Target, a secreted protein from Streptosporangiaceae, or possibly one domain of it: MRKRTVIGAGLFALVLAGGSAGTANAAAAPVHHWGPVQSTAGHGGYAKADVWLSDFDSERFTVSGTLYDRDRHSGHCGYVRARFHYVSGGTGWAQGRYTCSSRGGTFKLSSDGEVDRVDVRVCVLNRKRNTLHNCHTDVIKASTVANWPQ

Starting design, a minibinder of 63 residues: QKIDFSNLSSGADLSAGLSASQKRQVKRELRRLERRADRSGSEADEDAATRLNIRYYGVFNPQ

Co-folded model of the target and the binder:
Amino acid sequence: MRKRTVIGAGLFALVLAGGSAGTANAAAAPVHHWGPVQSTAGHGGYAKADVWLSDFDSERFTVSGTLYDRDRHSGHCGYVRARFHYVSGGTGWAQGRYTCSSRGGTFKLSSDGEVDRVDVRVCVLNRKRNTLHNCHTDVIKASTVANWPQ
Amino acid sequence: QKIDFSNLSSGADLSAGLSASQKRQVKRELRRLERRADRSGSEADEDAATRLNIRYYGVFNPQ
Repeated sequence: MRKRTVIGAGLFALVLAGGSAGTANAAAAPVHHWGPVQSTAGHGGYAKADVWLSDFDSERFTVSGTLYDRDRHSGHCGYVRARFHYVSGGTGWAQGRYTCSSRGGTFKLSSDGEVDRVDVRVCVLNRKRNTLHNCHTDVIKASTVANWPQ
Repeated sequence: QKIDFSNLSSGADLSAGLSASQKRQVKRELRRLERRADRSGSEADEDAATRLNIRYYGVFNPQ
């Protein structure tokens, strides 16, 4: 004979000081080098993002790296943005970042939840007119990352 | 005061001098354009969302 006891909403507010140690050094989340995502070439050059992928779990998918301005026109910059496709359905968008440095600027674009795909878009930004040109998008599937050789 | 988003194209960064109410309008409009792009799947709709993000860059990337 099995008894199932459901203890309802105990109002006993036991204040557990949940000092759960944040010592999760166990398995460092894999970091994978996706590689370059480049705009198409324009008259003055192009923009490039050197992309890294991390945090591939039920909580997050992170696209990070260095964005380079490789366009020689004064006032042109590199621009990067990400669009996340969630396993729960729907999408979320990371805000765009730009850099006007040929030495590069770092970026980090994270989802808020588990995704099955991220679209990484790189463009040349005309900073004086605030227009985007020569855009290119890489599609990164979570399944590709999950099968990534270590 | 209401911002007119109907002809947003190229031009200067529009983030300076916005009230808190206007910043909320911009954020709401970006979400609207993003949802439209999600429904349509079209590059044109994605580009419209991206243009707003850039034209109001300071709203989304405060100093």

The site lies on the target's strands and adjoining loops, where the arginines R81, R83 and R121 accompany the aromatic residues Y79 and W93 and the aliphatic L125 and L132. The starting binder meets it with two helices and their flanking loops. Helix 1 offers E34 and D38, and helix 2 offers E43, E46 and D47, as partners for the arginines. Further along helix 2, T50, N53 and I54 gather around the target's Y79, while the binder's closing loop lies against target residues Q95 to Y98.

All structures and binding effects described here, however plausible, are computed predictions rather than measurements. Each round mutates the incumbent, the best design so far, and is judged against it.

## Round 1: N53->Q

The predicted effect of N53->Q is to improve binding greatly. In helix 2, the binder's N53 hydrogen-bonds to the target's Y79 and Q95 and rests against R81. Glutamine keeps the bond to Y79, but exchanges the other contacts for packing against G96 and a hydrogen bond to its backbone. Its extra methylene plausibly lets the same amide group reach the exposed main chain.

The pose also shifts, so the benefit may not be wholly local. Binder R51 engages target R129 and N130, and binder D47 meets T131, while binder G11 loses its bonds to that loop and E34 its salt bridge to R81. The variant becomes the incumbent.

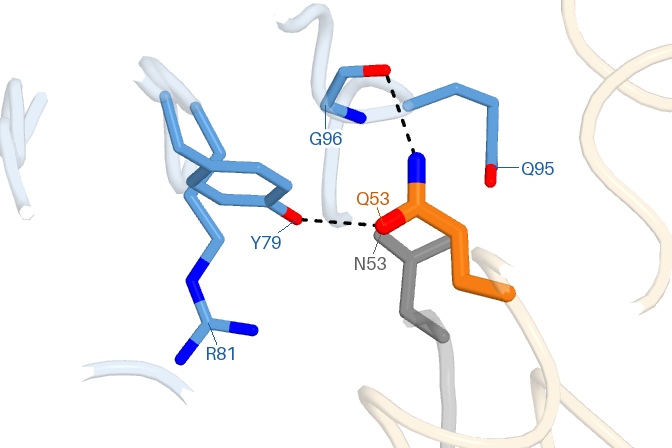
N53->Q beside target Y79, R81, Q95 and G96, with the old side chain in gray, the new one in orange and target residues in blue. Dashes in these pictures mark polar contacts in a single prediction; some don't hold up in repeat predictions, and the text doesn't count them.

## Round 2: E43->D

E43->D weakens predicted binding. In the incumbent's pose, this helix 2 residue has no persistent contact with the target, and neither does its replacement, so the contacts do not explain the loss. Aspartate keeps the charge but generally favors helices less than glutamate, which is one possible cause. E43 stays.

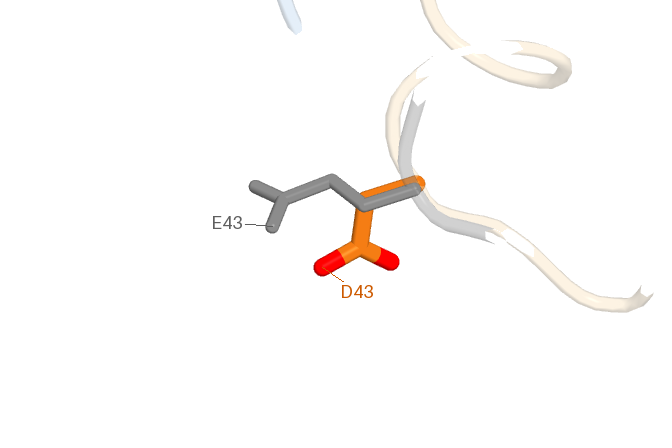
E43->D, with no target residue near enough to be drawn.

## Round 3: S9->D and E46->M

For the modelled complex, S9->D with E46->M is an affinity-reducing change. Binder loop position 9 makes no lasting contact as either residue. In helix 2, E46 forms salt bridges with the target's R81 and R121, whereas methionine lies against W93, and binder D47 loses touch with T131. The lost charge pairing is the likelier cause, although this round cannot separate the mutations. Neither is kept.

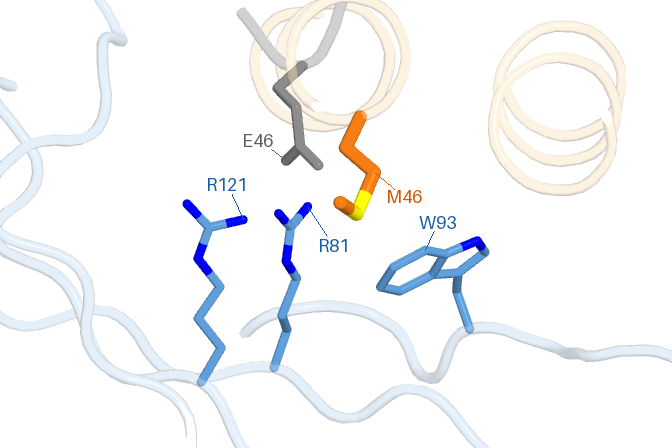
E46->M with target R81, W93 and R121.

## Round 4: G11->M

G11->M is expected to weaken the complex. The binder's loop glycine only grazes the target's R127, and methionine only grazes N130, so the added bulk finds little to hold. Elsewhere, binder E46 gains contacts with R83 and W93 and T50 with Y79, but D47, R51 and I54 lose contacts along the target's R127 to T131 stretch. The loop may depend on glycine's small size or flexibility, and G11 is retained.

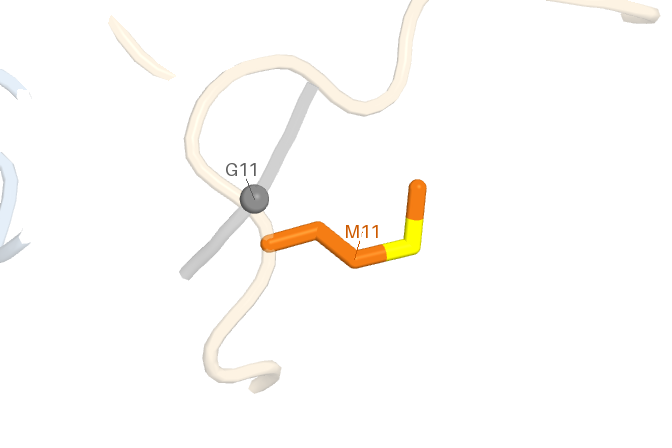
G11->M, where no target residue lies within drawing range.

## Round 5: E46->M

Taken alone, E46->M may well bind the target far less tightly than the incumbent, according to the prediction. Methionine again trades the salt bridges to R81 and R121 for contact with W93, and a renewed bridge from binder E34 to R81 does not compensate. This mutation is therefore sufficient for a loss, probably because it puts a nonpolar side chain among arginines. The contacts do not show why the loss is milder alongside S9->D. The incumbent stands.

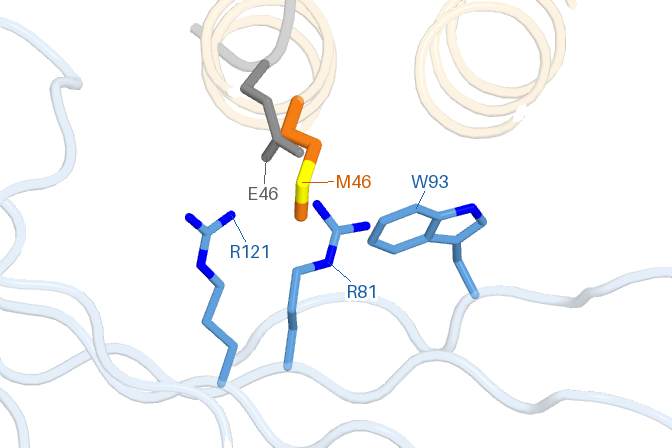
The single mutation E46->M among target R81, W93 and R121.

## Round 6: E34->W and N61->E

With E34->W and N61->E, the binder is predicted to hold the target much less avidly. No reliable pose emerges, so only the former contacts can be described. Binder E34, in helix 1, lies against the target's W93, and N61, in the closing loop, touches and hydrogen-bonds to R97. Tryptophan might be too bulky, or glutamate might misplace the polar group despite its complementary charge. Neither can be blamed individually, and both are discarded.

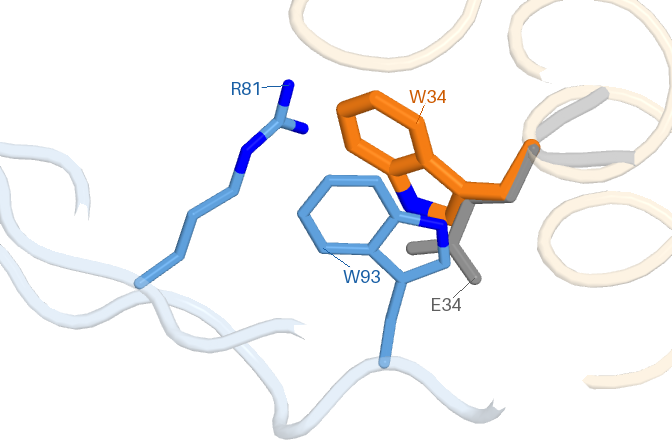
E34->W near target R81 and W93, with the variant superimposed on the earlier design's pose.

## Round 7: I54->L

What I54->L does to computed binding is reduce it. The isoleucine in helix 2 nestles among the target's Y79, Y98, L125, R127 and N130. Leucine retains Y79, L125 and N130 and makes a backbone hydrogen bond with R127, but no longer packs against R127 or Y98. Binder Q53 also loses its packing on G96, and D47 on T131. Since the two side chains are isomers, the position appears sensitive to branching. I54 remains.

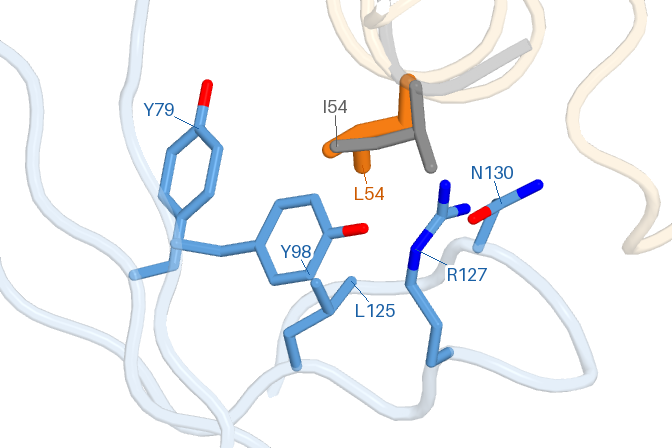
I54->L surrounded by target Y79, Y98, L125, R127 and N130.

## Round 8: T50->H

T50->H sharply weakens predicted binding and leaves the binder without a dependable pose. The compact threonine in helix 2 sits against the target's L132. A rigid imidazole ring may not fit there, close to Y79 and R81, though no trustworthy structure confirms a clash. The mutation is dropped.

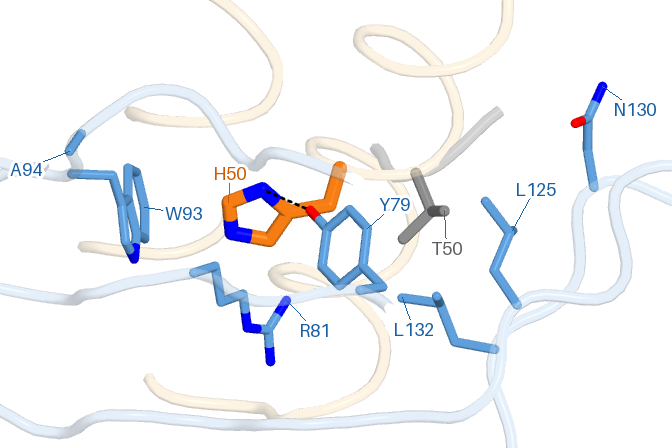
T50->H with target Y79, R81, W93, A94, L125, N130 and L132.

## Round 9: F60->S

In the prediction, F60->S is a strongly affinity-reducing change, and the binder cannot be placed with confidence. F60, in the binder's closing loop, lays its ring against the target's Q95. Serine offers no comparable surface. So large a loss from a modest contact suggests that the ring may also organize the loop carrying Y57 and N61. F60 is kept.

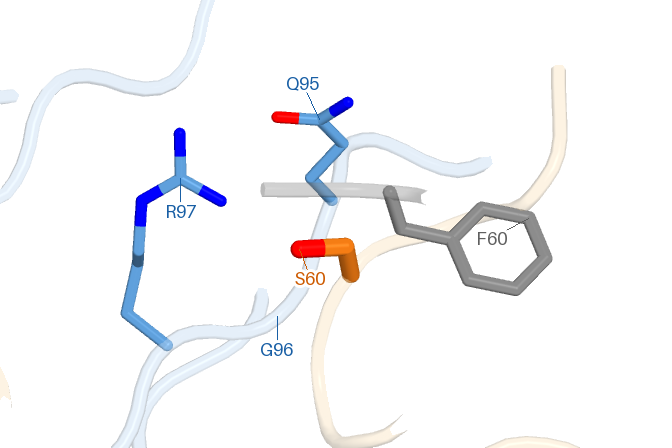
F60->S next to target Q95, G96 and R97.

## Round 10: E46->F

E46->F is expected to weaken the complex considerably. Phenylalanine packs against the target's W93 and R121 but forfeits glutamate's salt bridges to R81 and R121. The pose moves: binder E34 and E43 take over those arginines and G11 bonds to N130, while D47 and R51 lose their contacts with R129 to T131. As with methionine, nonpolar contact with W93 seems a poor substitute for a carboxylate. E46 stays.

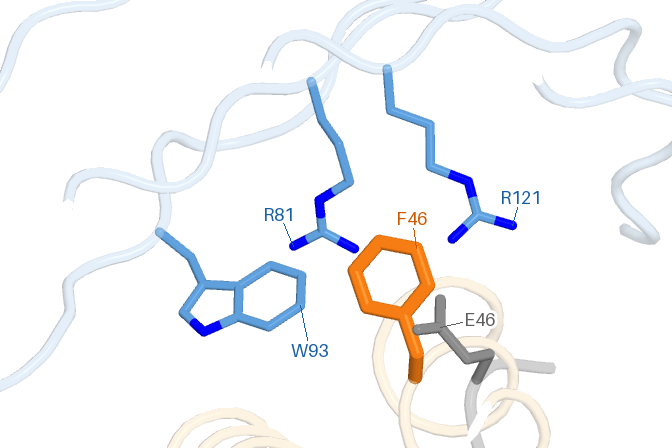
E46->F alongside target R81, W93 and R121.

## Round 11: Q53->S

On its own, Q53->S may well bind less tightly than the incumbent in the model. Serine only brushes the target's Y79, and glutamine's hydrogen bonds to Y79 and the G96 backbone disappear. Binder E46 gains a salt bridge to R83, while D47 leaves T131. Together with the asparagine result, this suggests that position 53 needs reach as well as polarity. Q53 is retained.

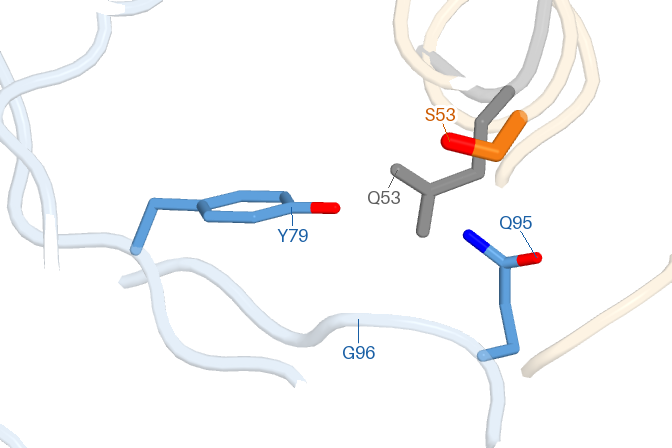
Q53->S facing target Y79, Q95 and G96.

## Round 12: G11->T and D38->A

Carrying G11->T and D38->A, the binder is predicted to bind less avidly. Threonine gives the binder's loop a contact with the target's K128, in place of glycine's slight touch on R127. In helix 1, alanine removes D38's salt bridge to R83 and hydrogen bond to W93, leaving a marginal contact with T91. Binder D47 again loses T131. The missing polar bonds are a reasonable explanation, but replacing G11 is also costly in round 4, so responsibility is unresolved. Neither mutation is adopted.

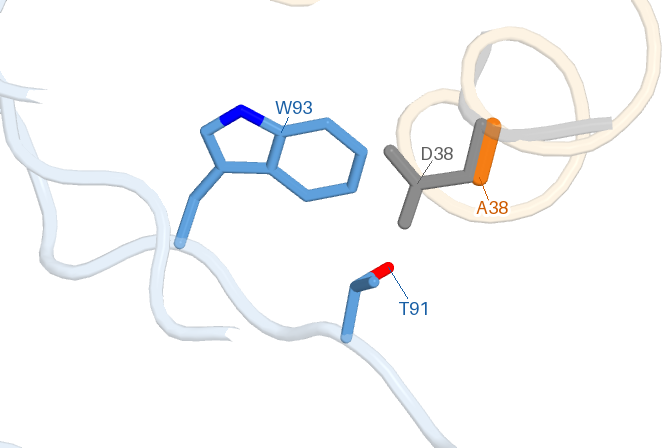
D38->A near target T91 and W93, with the old binder superimposed on the new pose.

## Round 13: R55->I

The modelled effect of R55->I is to reduce binding greatly. Both residues make only glancing contact with the target's N130, so local contacts explain little. The pose shifts, however: binder E34, A37 and D38 gain contacts with R81, W93 and T91, while D47 and R51 lose theirs with R129 to T131. The arginine may help to support helix 2 or its placement, and it stays.

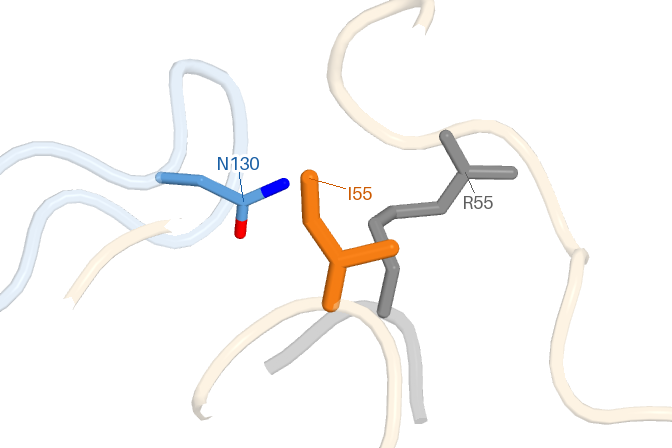
R55->I beside target N130.

## Round 14: S19->T and T50->D

S19->T with T50->D improves predicted binding. Binder loop position 19 has no stable target contact before or after. At position 50, aspartate keeps threonine's contact with L132, packs against and hydrogen-bonds to Y79, and forms salt bridges with R81 and R121. Binder A12, A37 and D38 gain contacts with R127, W93 and T91, while D47, R51 and I54 lose those with T131, R129 and Y98.

A short side chain that accepts hydrogen bonds plausibly suits this spot better than the bulkier histidine, although neither mutation is isolated here. Both pass into the new incumbent.

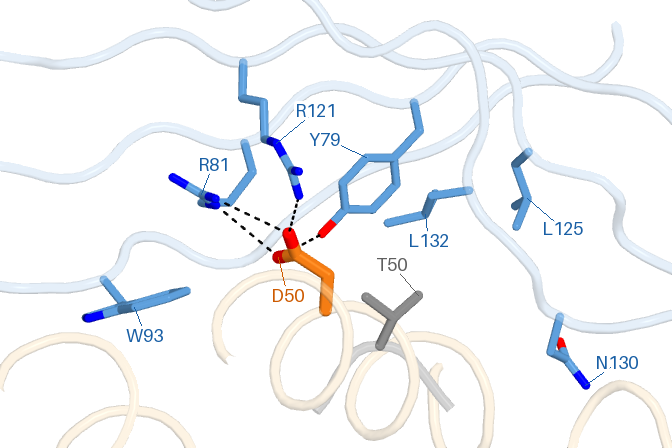
T50->D amid target Y79, R81, W93, R121, L125, N130 and L132.

## Round 15: D50->N

In the computed complex, D50->N is an affinity-enhancing change. Asparagine still packs against the target's Y79 and now hydrogen-bonds to R81, but gives up aspartate's salt bridges, its hydrogen bond to Y79 and its contact with L132. Binder E46 also loses its bridges to R81 and R121, and A49 its contact with W93. In return, binder E34 pairs with R81 and N61 bonds to the G96 backbone.

Charge is thus apparently unnecessary at position 50. A neutral amide of similar size may be cheaper to bury, or may ease repulsion among the binder's acidic residues. The variant becomes the incumbent.

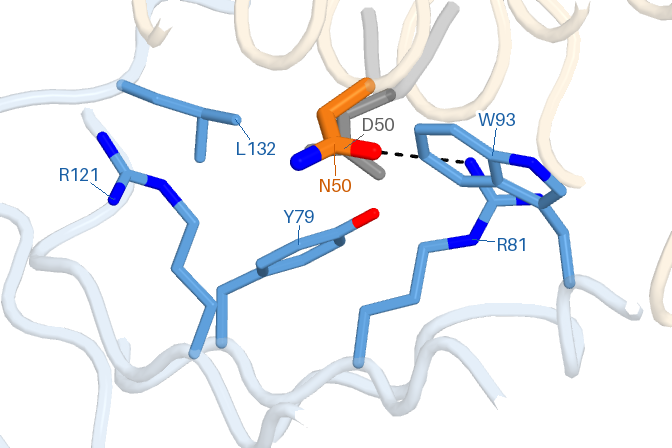
D50->N with target Y79, R81, W93, R121 and L132.

## Round 16: I54->Q

I54->Q is expected to weaken the complex severely, and it yields no credible pose. The binder's isoleucine rests on the target's Y79, L125 and N130, and a polar amide probably matches this largely hydrophobic surface poorly. With the milder loss from leucine, this suggests that both nonpolar character and shape matter. The mutation is rejected.

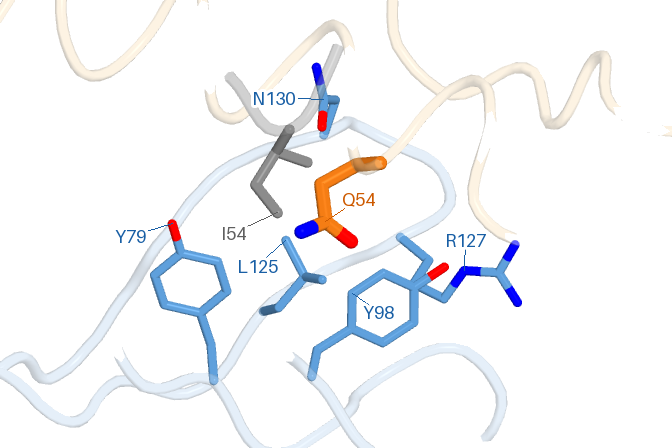
I54->Q set against target Y79, Y98, L125, R127 and N130.

## The final design

The best design overall is that of round 15: QKIDFSNLSSGADLSAGLTASQKRQVKRELRRLERRADRSGSEADEDAANRLQIRYYGVFNPQ

It differs from the start by S19->T, T50->N and N53->Q. It is predicted to bind far better, with a confidently modelled interface, although the contribution of T19 is unknown.

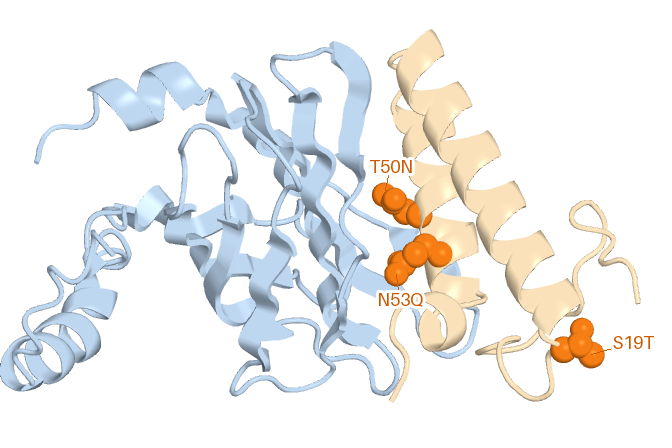
The whole final complex, with the target in pale blue, the binder in pale orange and side chains that differ from the start as orange spheres.

## What this target wants from a binder

The predictions favor a closely fitted group of side chains around the target's Y79. Binder position 50 does best with a short, neutral amide that bonds to R81, and position 53 with glutamine, long enough to link Y79 and the G96 backbone. Position 54 prefers isoleucine against Y79 and L125.

Around this center, they favor acidic residues facing the target's arginines. In the final model, binder E34 pairs with R81, D38 and E46 with R83, and E43 and D47 with R121, while W93 supports both helices. The evidence is clearest for E46, even though its partners vary. In the closing loop, the predictions favor keeping the aromatic F60 against Q95, flanked by Y57 and N61, which hold G96 to Y98.

They argue against nonpolar replacements at binder position 46, histidine at 50, shorter side chains at 53, leucine or glutamine at 54, and serine at 60. G11, E43 and R55 are also best left in place, since replacing them lowers predicted binding even when they make little direct contact.